# Refining a Minibinder Against Gamma-Glutamylcyclotransferase

The target is gamma-glutamylcyclotransferase from Cerasicoccus.

Target sequence: MLLHAMSSKSQPRVFVYGTLKPGGYYWHRFCEGRVSNILKAKVKGSLFALPLGYPALVTGDGWVQGYLLTLYDEAVLAGFDMLEDYDPDRCSSENEYERVEVSVYFEDGQAAGSAWAYVMELDRVNQQQGVIIANGDWDVDDPDTLPSLC

Starting binder: MSEKLEGETEEEYKERREREMRKYLNAINQEIQLTIKQQKKIKFKIKKLKGDEDAKKEIEILKKILEILEIIKDIFELLKELVKILYQ

Folding the sequences together gives this model.
């Protein structure tokens, strides 16, 4: 009997921009060894630093830098959902983030297709006193959430 | 706690120690937030199971997990206080 290599699972794609990025605080726990592809990418929106030490993406104009991850399976995505406080069966007002589909672009601006992203409503960002990250690129190496040159 | 480096001024050492302390406190705060999110997920699951007579044992187990998570959260709070003492 000849067995073929079996590919029977959806491999979800997720755009990450915060603690789940390569080198980010949660990369080792949630991503390492569970991701089949990693590409630098960007999405339309604005990025805010939250006082709790992680960022929030608000959809809209502007550019947010990050990575497009291809996850091995839906179990990896369920782990992301837990970390981001998203439950599809829960009222959206009770979730910290919502998981939505976004258009993803390569660094050169070519379309990279759709992927999941975790977004926050601007009202919730404002309630937490979020601070805009003007260059759209959250620094995983500075957990204080503010860009610092000096 | 880190020792003063060769060639480092007292002001540079104090600033580096402050950054080190903030780094540890931020990491601990991340773990506290994750624990709260885990508790929130379990509380929602208990809410969905209420009224199911066959789920009584499952609810009891989930409640014990919530108690354990509360202990874990308390341990992280104590660790924050230890970090503050070490960096005084």
């Amino acid at each position: 009997m000849l067995l073929h290599a079996m590919s029977s699972k959806s491999q979800p794609r997720v755009f990450v921009y915060g603690t789940l990025k390569p080198g980010g605080y949660y990369w080792h726990r949630f991503c390492e060894g569970r991701v089949s592809n990693i590409l630098k990418a960007k999405v339309k929106g604005s990025l805010f630093a939250l006082p709790l030490g992680y960022p929030a993406l608000v959809t809209g104009d502007g550019w947010v830098q990050g990575y497009l991850l291809t996850l091995y399976d839906e179990a990896v995505l369920a782990g992301f959902d837990m970390l981001e406080d998203y439950d599809p069966d829960r009222c959206s007002s009770e979730n910290e983030y919502e998981r939505v589909e976004v258009s993803v672009y390569f660094e050169d601006g070519q379309a990279a297709g759709s992927a999941w992203a975790y977004v926050m409503e601007l009202d919730r960002v404002n309630q937490q006193q979020g601070v805009i990250i003007a260059n759209g690129d959250w620094d995983v190496d500075d957990p204080d959430t503010l860009p610092s040159l000096c | 706690m880190s020792e003063k480096l060769e060639g480092e001024t007292e002001e540079e050492y104090k600033e580096r120690r402050e950054r080190e302390m903030r780094k540890y406190l931020n990491a601990i705060n991340q773990e506290i937030q994750l624990t709260i999110k885990q508790q929130k997920k379990i509380k929602f699951k208990i809410k969905k199971l209420k009224g199911d007579e066959d789920a009584k044992k499952e609810i009891e187990i989930l409640k014990k997990i919530l108690e354990i998570l509360e202990i874990i959260k308390d341990i992280f709070e104590l660790l924050k206080e230890l970090v503050k003492i070490l960096y005084q």

Every structure and every outcome below is computed; nothing here has been measured in an experiment.

## Trial 1: K48I

Against the incumbent, meaning the best design so far, K48I is predicted to impair binding severely. The starting design stays. Lys48 sits on the binder's first helix, where its positive charge forms a salt bridge with the target's Asp89. With isoleucine there, the model no longer settles on a trustworthy placement of the binder. A likely reason is the lost charge: isoleucine is greasy and cannot pair with an acid.

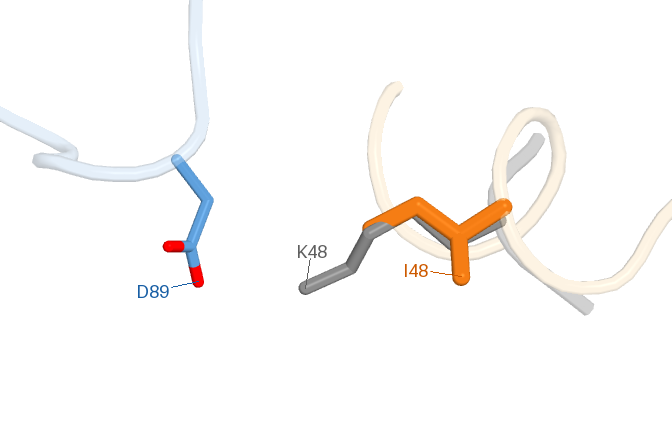
K48I at the target's Asp89, with the old side chain in gray, the new one in orange and the target in blue. Here and below, any dashes link polar atoms that lie close in one sampled model; the text counts only contacts that most of the models share.

## Trial 2: R22Q, N26H, E31Y and F44D

Made together, these four changes are predicted to impair binding by a wide margin, and the incumbent is kept. All four lie on the first helix. Arg22 and Asn26 make only marginal contact with the target, near Asp144. Glu31 does more: it hydrogen-bonds to Tyr25, rests against it, and forms a salt bridge with Arg29. Phe44 lies against Asp87, Asp89 and Arg90. The changed binder has no reliable modelled pose, so no single change can be blamed. F44D is one suspect, since it probably sets a negative charge beside two target acids.

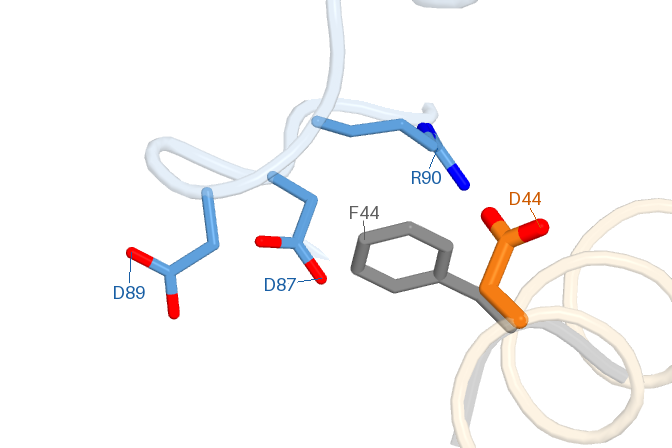
F44D laid onto the earlier design's pose, with the target's Asp87, Asp89 and Arg90.

## Trial 3: R22N, K23L, E31Y and Q38L

This set, too, is predicted to impair binding heavily, so the starting design remains the incumbent. Lys23 has no steady partner on the target, Arg22 has only a glancing one, and Gln38 covers Met82. Glu31 has the most to lose, because tyrosine cannot supply the negative charge that pairs with the target's Arg29. That may contribute, but the four changes are not separated, and the model offers no dependable pose to inspect.

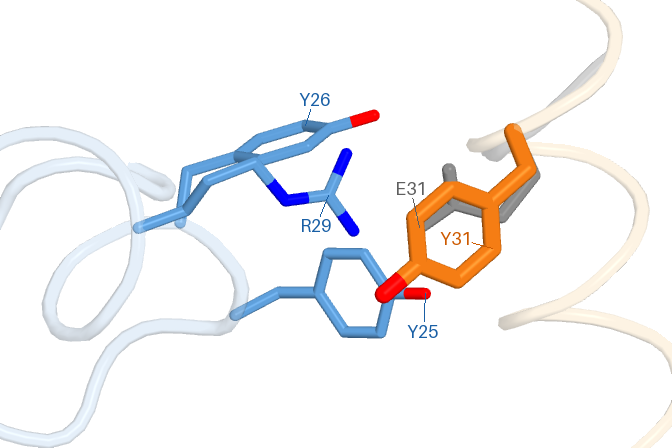
E31Y laid onto the earlier design's pose, with the target's Tyr25, Tyr26 and Arg29.

## Trial 4: A27M, Q30F, E31K and K40N

The prediction for this combination is a large loss of binding, and the incumbent stands. In that design Ala27 touches Tyr25. Gln30 lies against Tyr25 and Tyr26, its backbone hydrogen-bonds to Tyr26, and its side chain hydrogen-bonds to the backbone of Gly53. Lys40 pairs with Asp85 and also reaches the backbone of Glu94. With the changes in place, the binder's position becomes uncertain. Charge is a plausible part of the problem: E31K points a positive group at Arg29, while K40N gives up the positive partner of Asp85.

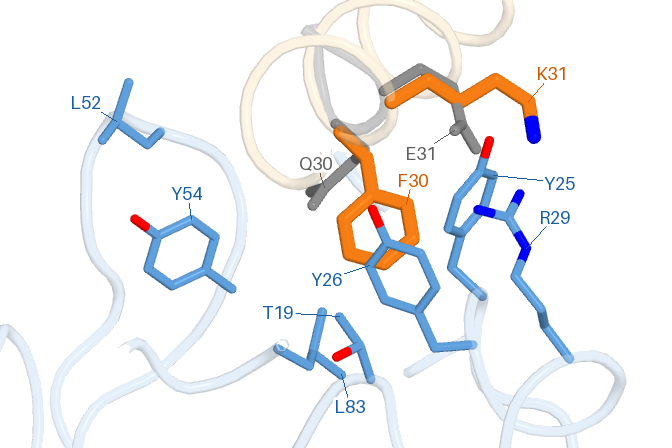
Q30F and E31K laid onto the earlier design's pose, with target residues including Tyr25, Tyr26, Arg29 and Tyr54.

## Trial 5: A27G, Q30D, E31D and F44L

Together these changes are predicted to impair binding strongly; nothing is carried forward. The sites at 27, 30 and 31 face the target's Tyr25 region, while Phe44 sits farther along the helix by Asp87, Asp89 and Arg90. Once more the model cannot place the binder with confidence. Q30D may hurt by putting a full charge where a neutral side chain lies against two tyrosines, but the grouping hides each change's share.

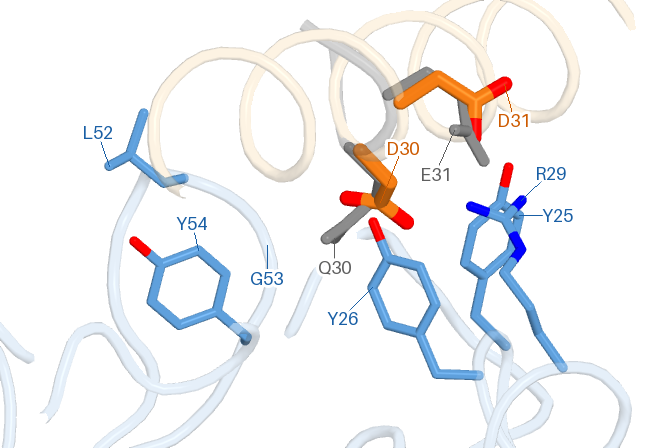
Q30D and E31D laid onto the earlier design's pose, with target residues including Tyr25, Tyr26, Arg29 and Gly53.

## Trial 6: E31D

Alone, E31D is predicted to impair binding greatly, and Glu31 stays. Yet the new aspartate keeps every listed contact of the old glutamate: the hydrogen bond to Tyr25, the packing against it, and the salt bridge with Arg29. Leu34 even gains contact with the target's Phe30. The contacts therefore do not explain the loss. Aspartate carries the same charge on a shorter side chain, so length may matter here, though that is only a guess.

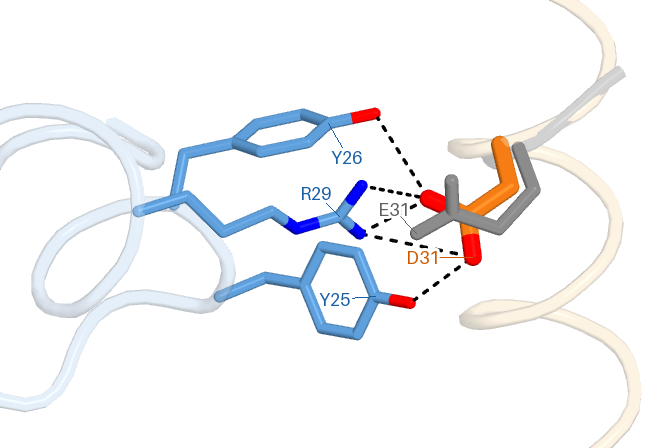
E31D beside the target's Tyr25, Tyr26 and Arg29.

## Trial 7: N26L and A27G

This pair is predicted to improve binding, and both changes carry forward into a new incumbent. Asn26 had only slight contact with Pro143 and Asp144; Leu26 instead lies against Gly53 and Pro147. At the next position, Ala27's packing on Tyr25 gives way to a hydrogen bond from Gly27's backbone to that same tyrosine. Leucine's nonpolar side chain probably suits the surface around Pro147 better than polar asparagine does. Because the two changes arrive together, neither can claim the gain.

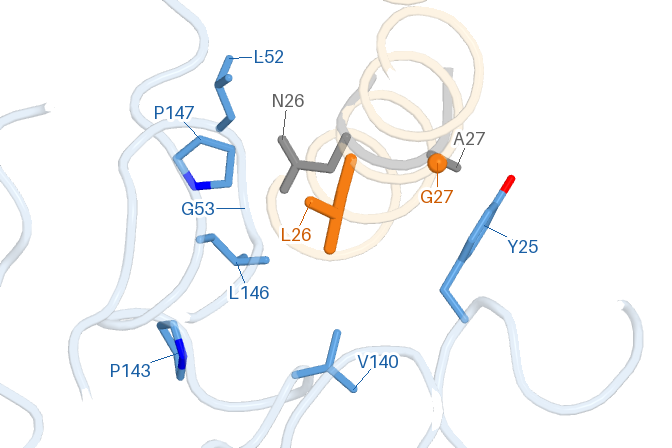
N26L and A27G, with target residues including Tyr25, Gly53, Pro143 and Pro147.

## Trial 8: K37R

K37R is predicted to improve binding further, so Arg37 joins the incumbent. Lys37 already forms a salt bridge with the target's Glu96, hydrogen-bonds to the backbone of Leu83 and lies against Asp85. Arginine keeps all of this and adds a hydrogen bond to Tyr54. Elsewhere, Lys40 loses its contact with Arg90, a residue of like charge. The likely benefit is that arginine holds the positive charge while offering more ways to hydrogen-bond.

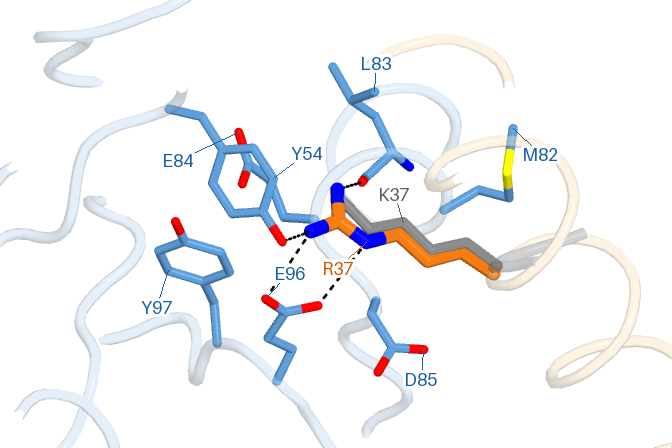
K37R, with target residues including Tyr54, Leu83, Asp85 and Glu96.

## Trial 9: L34W and R37E

Combined, L34W and R37E are predicted to impair binding drastically. The incumbent keeps Leu34, which lies against Tyr26, Met82 and Leu83, and Arg37, with its contacts to Tyr54, Leu83, Asp85 and Glu96. The pair leaves no dependable pose. R37E reverses the charge facing Asp85 and Glu96, so repulsion is a reasonable suspicion. Whether the larger tryptophan also does harm cannot be told from this trial.

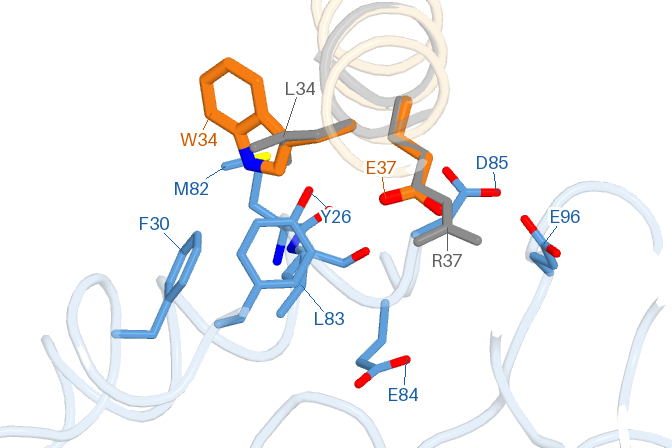
L34W and R37E laid onto the earlier design's pose, with target residues including Tyr26, Met82, Asp85 and Glu96.

## Trial 10: E31Y and K41W

The outcome for this pair is again a large predicted loss of binding, and the incumbent is unchanged. Glu31 holds Tyr25 and Arg29, and Lys41 lies over Met82. Neither replacement can be judged from contacts, since the model is unsure where the binder sits. E31Y removes the charge that answers Arg29, which may weigh heavily; the effect of bulky Trp41 remains unresolved.

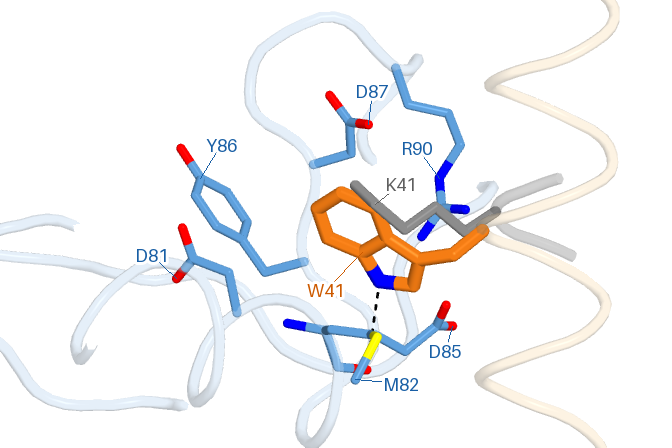
K41W, with target residues including Met82, Asp85, Asp87 and Arg90.

## Trial 11: L25V and R37V

L25V and R37V together are predicted to impair binding, though less drastically than the pair before. The incumbent holds. Val25 still touches Leu149, as Leu25 does. Val37, however, keeps only the contact with Asp85, losing the salt bridge with Glu96 and the hydrogen bonds to Tyr54 and the backbone of Leu83. Nearby, Gln38, Lys40 and Phe44 each lose a packing contact, while Lys23 gains a salt bridge with Asp141. Valine's lack of charge and polarity probably accounts for the lost bonds at 37, but L25V may also play a part.

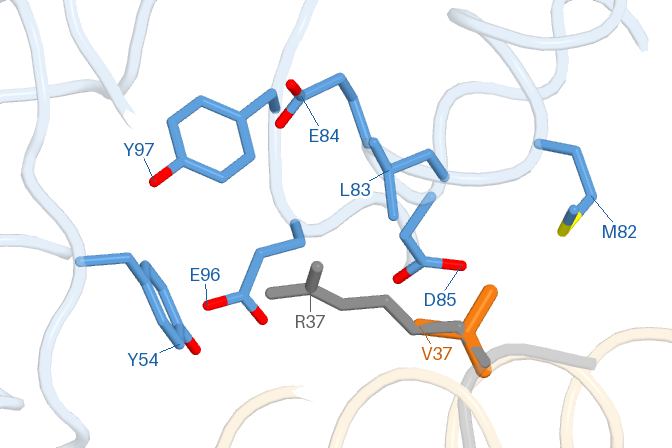
R37V, with target residues including Tyr54, Leu83, Asp85 and Glu96.

## Trial 12: R37S

On its own, R37S is predicted to impair binding, and Arg37 is retained. Serine still touches Asp85 and hydrogen-bonds to the backbone of Met82, but it gives up Tyr54, the backbone of Leu83 and the salt bridge with Glu96. Lys48 also loses its salt bridge with Asp89, while Asn29 gains a hydrogen bond to the backbone of Leu52. Serine is small and uncharged, so it probably cannot replace what arginine does among these acids.

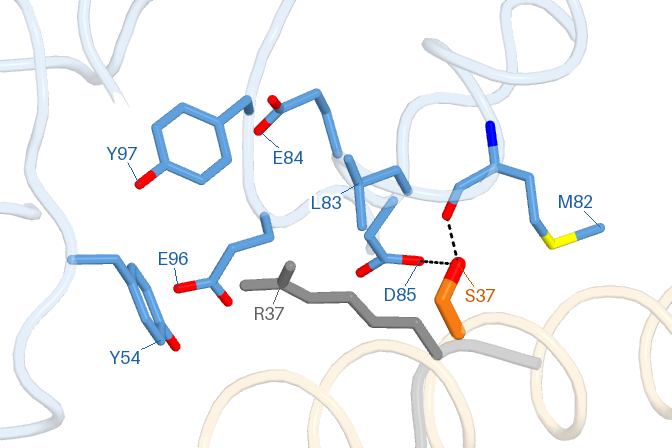
R37S, with target residues including Tyr54, Met82, Asp85 and Glu96.

## Trial 13: K23L

K23L is predicted to leave binding about where it was, so it is not carried forward. Lys23 has no steady target contact, whereas Leu23 lies against Leu146. Nearby, Met21 gains contact with Leu149, and Arg22's side chain hydrogen-bonds to the backbones of Pro143 and Leu146. A greasy residue plausibly suits Leu146, but the contacts do not show why these additions bring no clear gain.

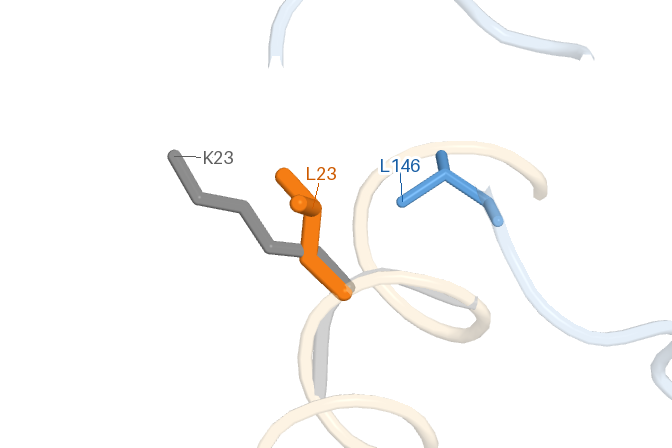
K23L beside the target's Leu146.

## Trial 14: L26F, Q38A, K41F and F44N

This group is predicted to make little difference to binding, and the incumbent stays. Phe26 spreads over Tyr25, Gly53, Trp138 and Leu146, and Phe41 reaches beyond Met82 to Asp85, Tyr86 and Asp87. Against that, Ala38 almost loses Met82, and Asn44 exchanges Phe44's packing for a hydrogen bond to Asp87. Gln30's side chain shifts its hydrogen bond from the backbone of Gly53 to that of Leu52. Gains and losses may offset one another, though the trial cannot separate them.

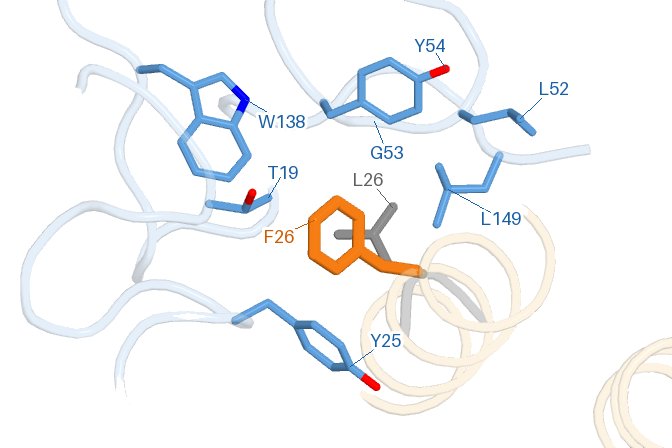
L26F, with target residues including Tyr25, Gly53, Tyr54 and Trp138.

## Trial 15: R22H, Q30G, L34F and F44Y

As a set, these changes are predicted to impair binding severely, and none is kept. Gln30 and Leu34 both belong to the stretch that meets Tyr26, with Leu34 also covering Met82 and Leu83. The altered binder cannot be placed reliably. Q30G removes the side chain that lies against the two tyrosines, a probable cost, but R22H, L34F and F44Y are changed at the same time.

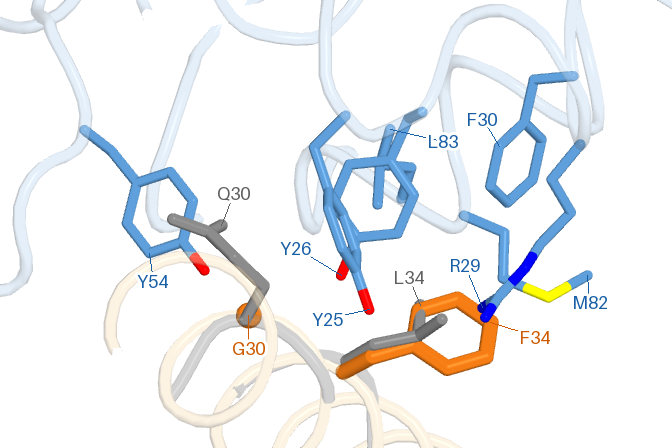
Q30G and L34F, with target residues including Tyr25, Tyr26, Phe30 and Met82.

## Trial 16: R22E, L26Y, Q30E and F76L

A large loss of binding is predicted for this combination, so the incumbent survives. Phe76, on the second helix, has no steady contact with the target; the other three sites are on the first. The model again yields no trustworthy pose. Q30E places a negative charge against Tyr25 and Tyr26, which may be unfavorable, but the blame cannot be divided among four changes.

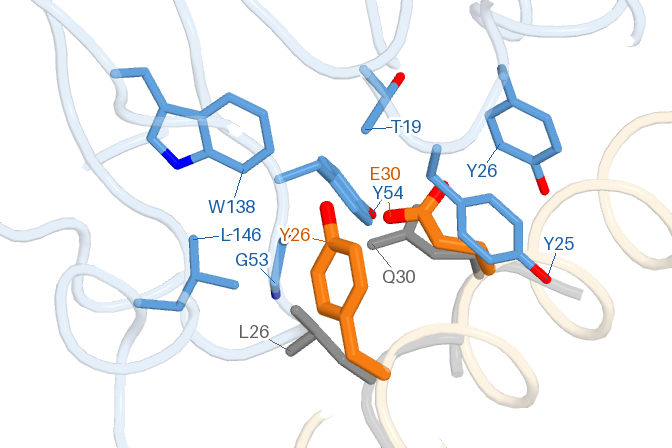
L26Y and Q30E laid onto the earlier design's pose, with target residues including Tyr25, Tyr26, Gly53 and Trp138.

## Trial 17: K23L, Q30L, L34F and K45I

This combination is predicted to improve binding, and all four changes enter the incumbent. Leu23 covers Val140 and Leu146. Leu30 gives up the side-chain hydrogen bond to Gly53's backbone but packs against Thr19, Tyr25, Tyr26 and Tyr54, while its own backbone still bonds to Tyr26. Phe34 exchanges Tyr26 for Phe30 and keeps Met82 and Leu83. Position 45 touches nothing steadily before or after. Nonpolar side chains probably suit this largely aromatic and greasy patch. K23L alone made little difference, so the gain likely needs one or more of the others, but which is unknown.

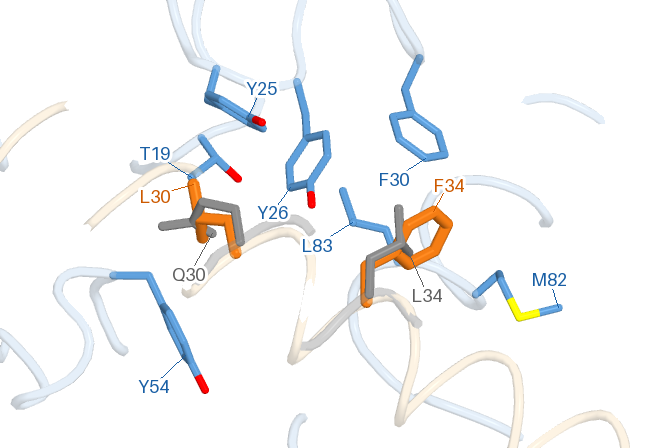
Q30L and L34F, with target residues including Tyr25, Tyr26, Phe30 and Met82.

## Trial 18: L26M

L26M is predicted to change binding very little, so Leu26 remains. Both residues lie against Gly53 and Pro147, and methionine adds Trp138 and Val140. The two side chains are both nonpolar and similar in size, which may be why the swap is nearly neutral.

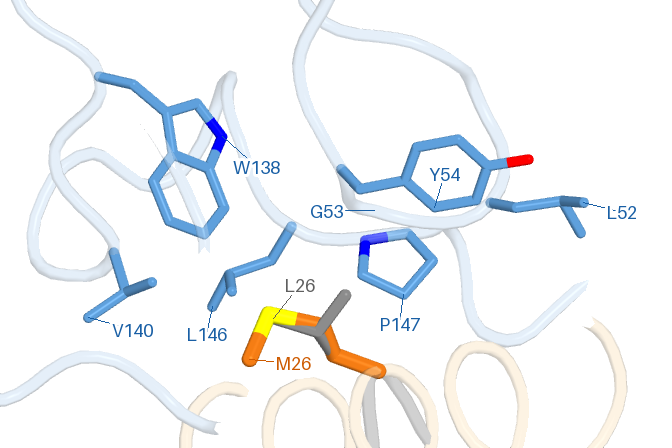
L26M, with target residues including Gly53, Trp138, Val140 and Pro147.

## The final design

The overall best is the incumbent from trial 17, carrying K23L, N26L, A27G, Q30L, L34F, K37R and K45I. It is predicted to bind far better than the starting design.

Final binder: MSEKLEGETEEEYKERREREMRLYLLGINLEIQFTIRQQKKIKFIIKKLKGDEDAKKEIEILKKILEILEIIKDIFELLKELVKILYQ

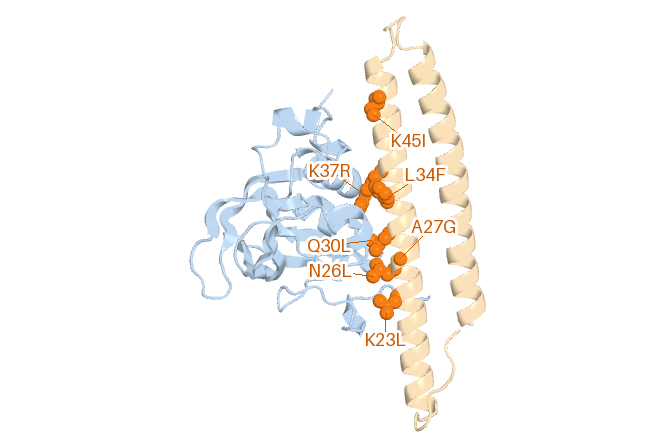
The whole final complex, with the target in pale blue, the binder in pale orange and the side chains that differ from the start as orange spheres.

## What this target wants from a binder

The predictions favor a first helix that is greasy where it meets the target's nonpolar and aromatic surface, and charged where it meets ions.

At position 31, they favor glutamate, facing Tyr25 and Arg29. Even aspartate alone does badly, and the sets containing tyrosine or lysine fail too. At position 37, they favor arginine, which serves Tyr54, Asp85 and Glu96 together. Lysine is weaker, serine alone is worse, and valine and glutamate appear only in losing pairs. Lys48 is worth keeping opposite Asp89, at least in preference to isoleucine. Lys40 pairs with Asp85, but its only replacement came within a failing group.

Position 26 favors a nonpolar side chain near Gly53 and Pro147: leucine and methionine look equivalent, and phenylalanine is tolerated within a mixed set. Leu30 and Phe34 belong to the best design, facing the tyrosines and the Phe30, Met82 and Leu83 patch, respectively. Their separate worth is untested, and phenylalanine at 34 also appears in a failing set. Acidic residues at 30 occur only in failures, so they are best avoided. Leu23 is acceptable, but no clear gain by itself.

Phe44 remains a sensible default beside Asp87, Asp89 and Arg90, though asparagine is tolerated in one group. The broadest caution is against removing or reversing a charge that already has an opposite partner on the target.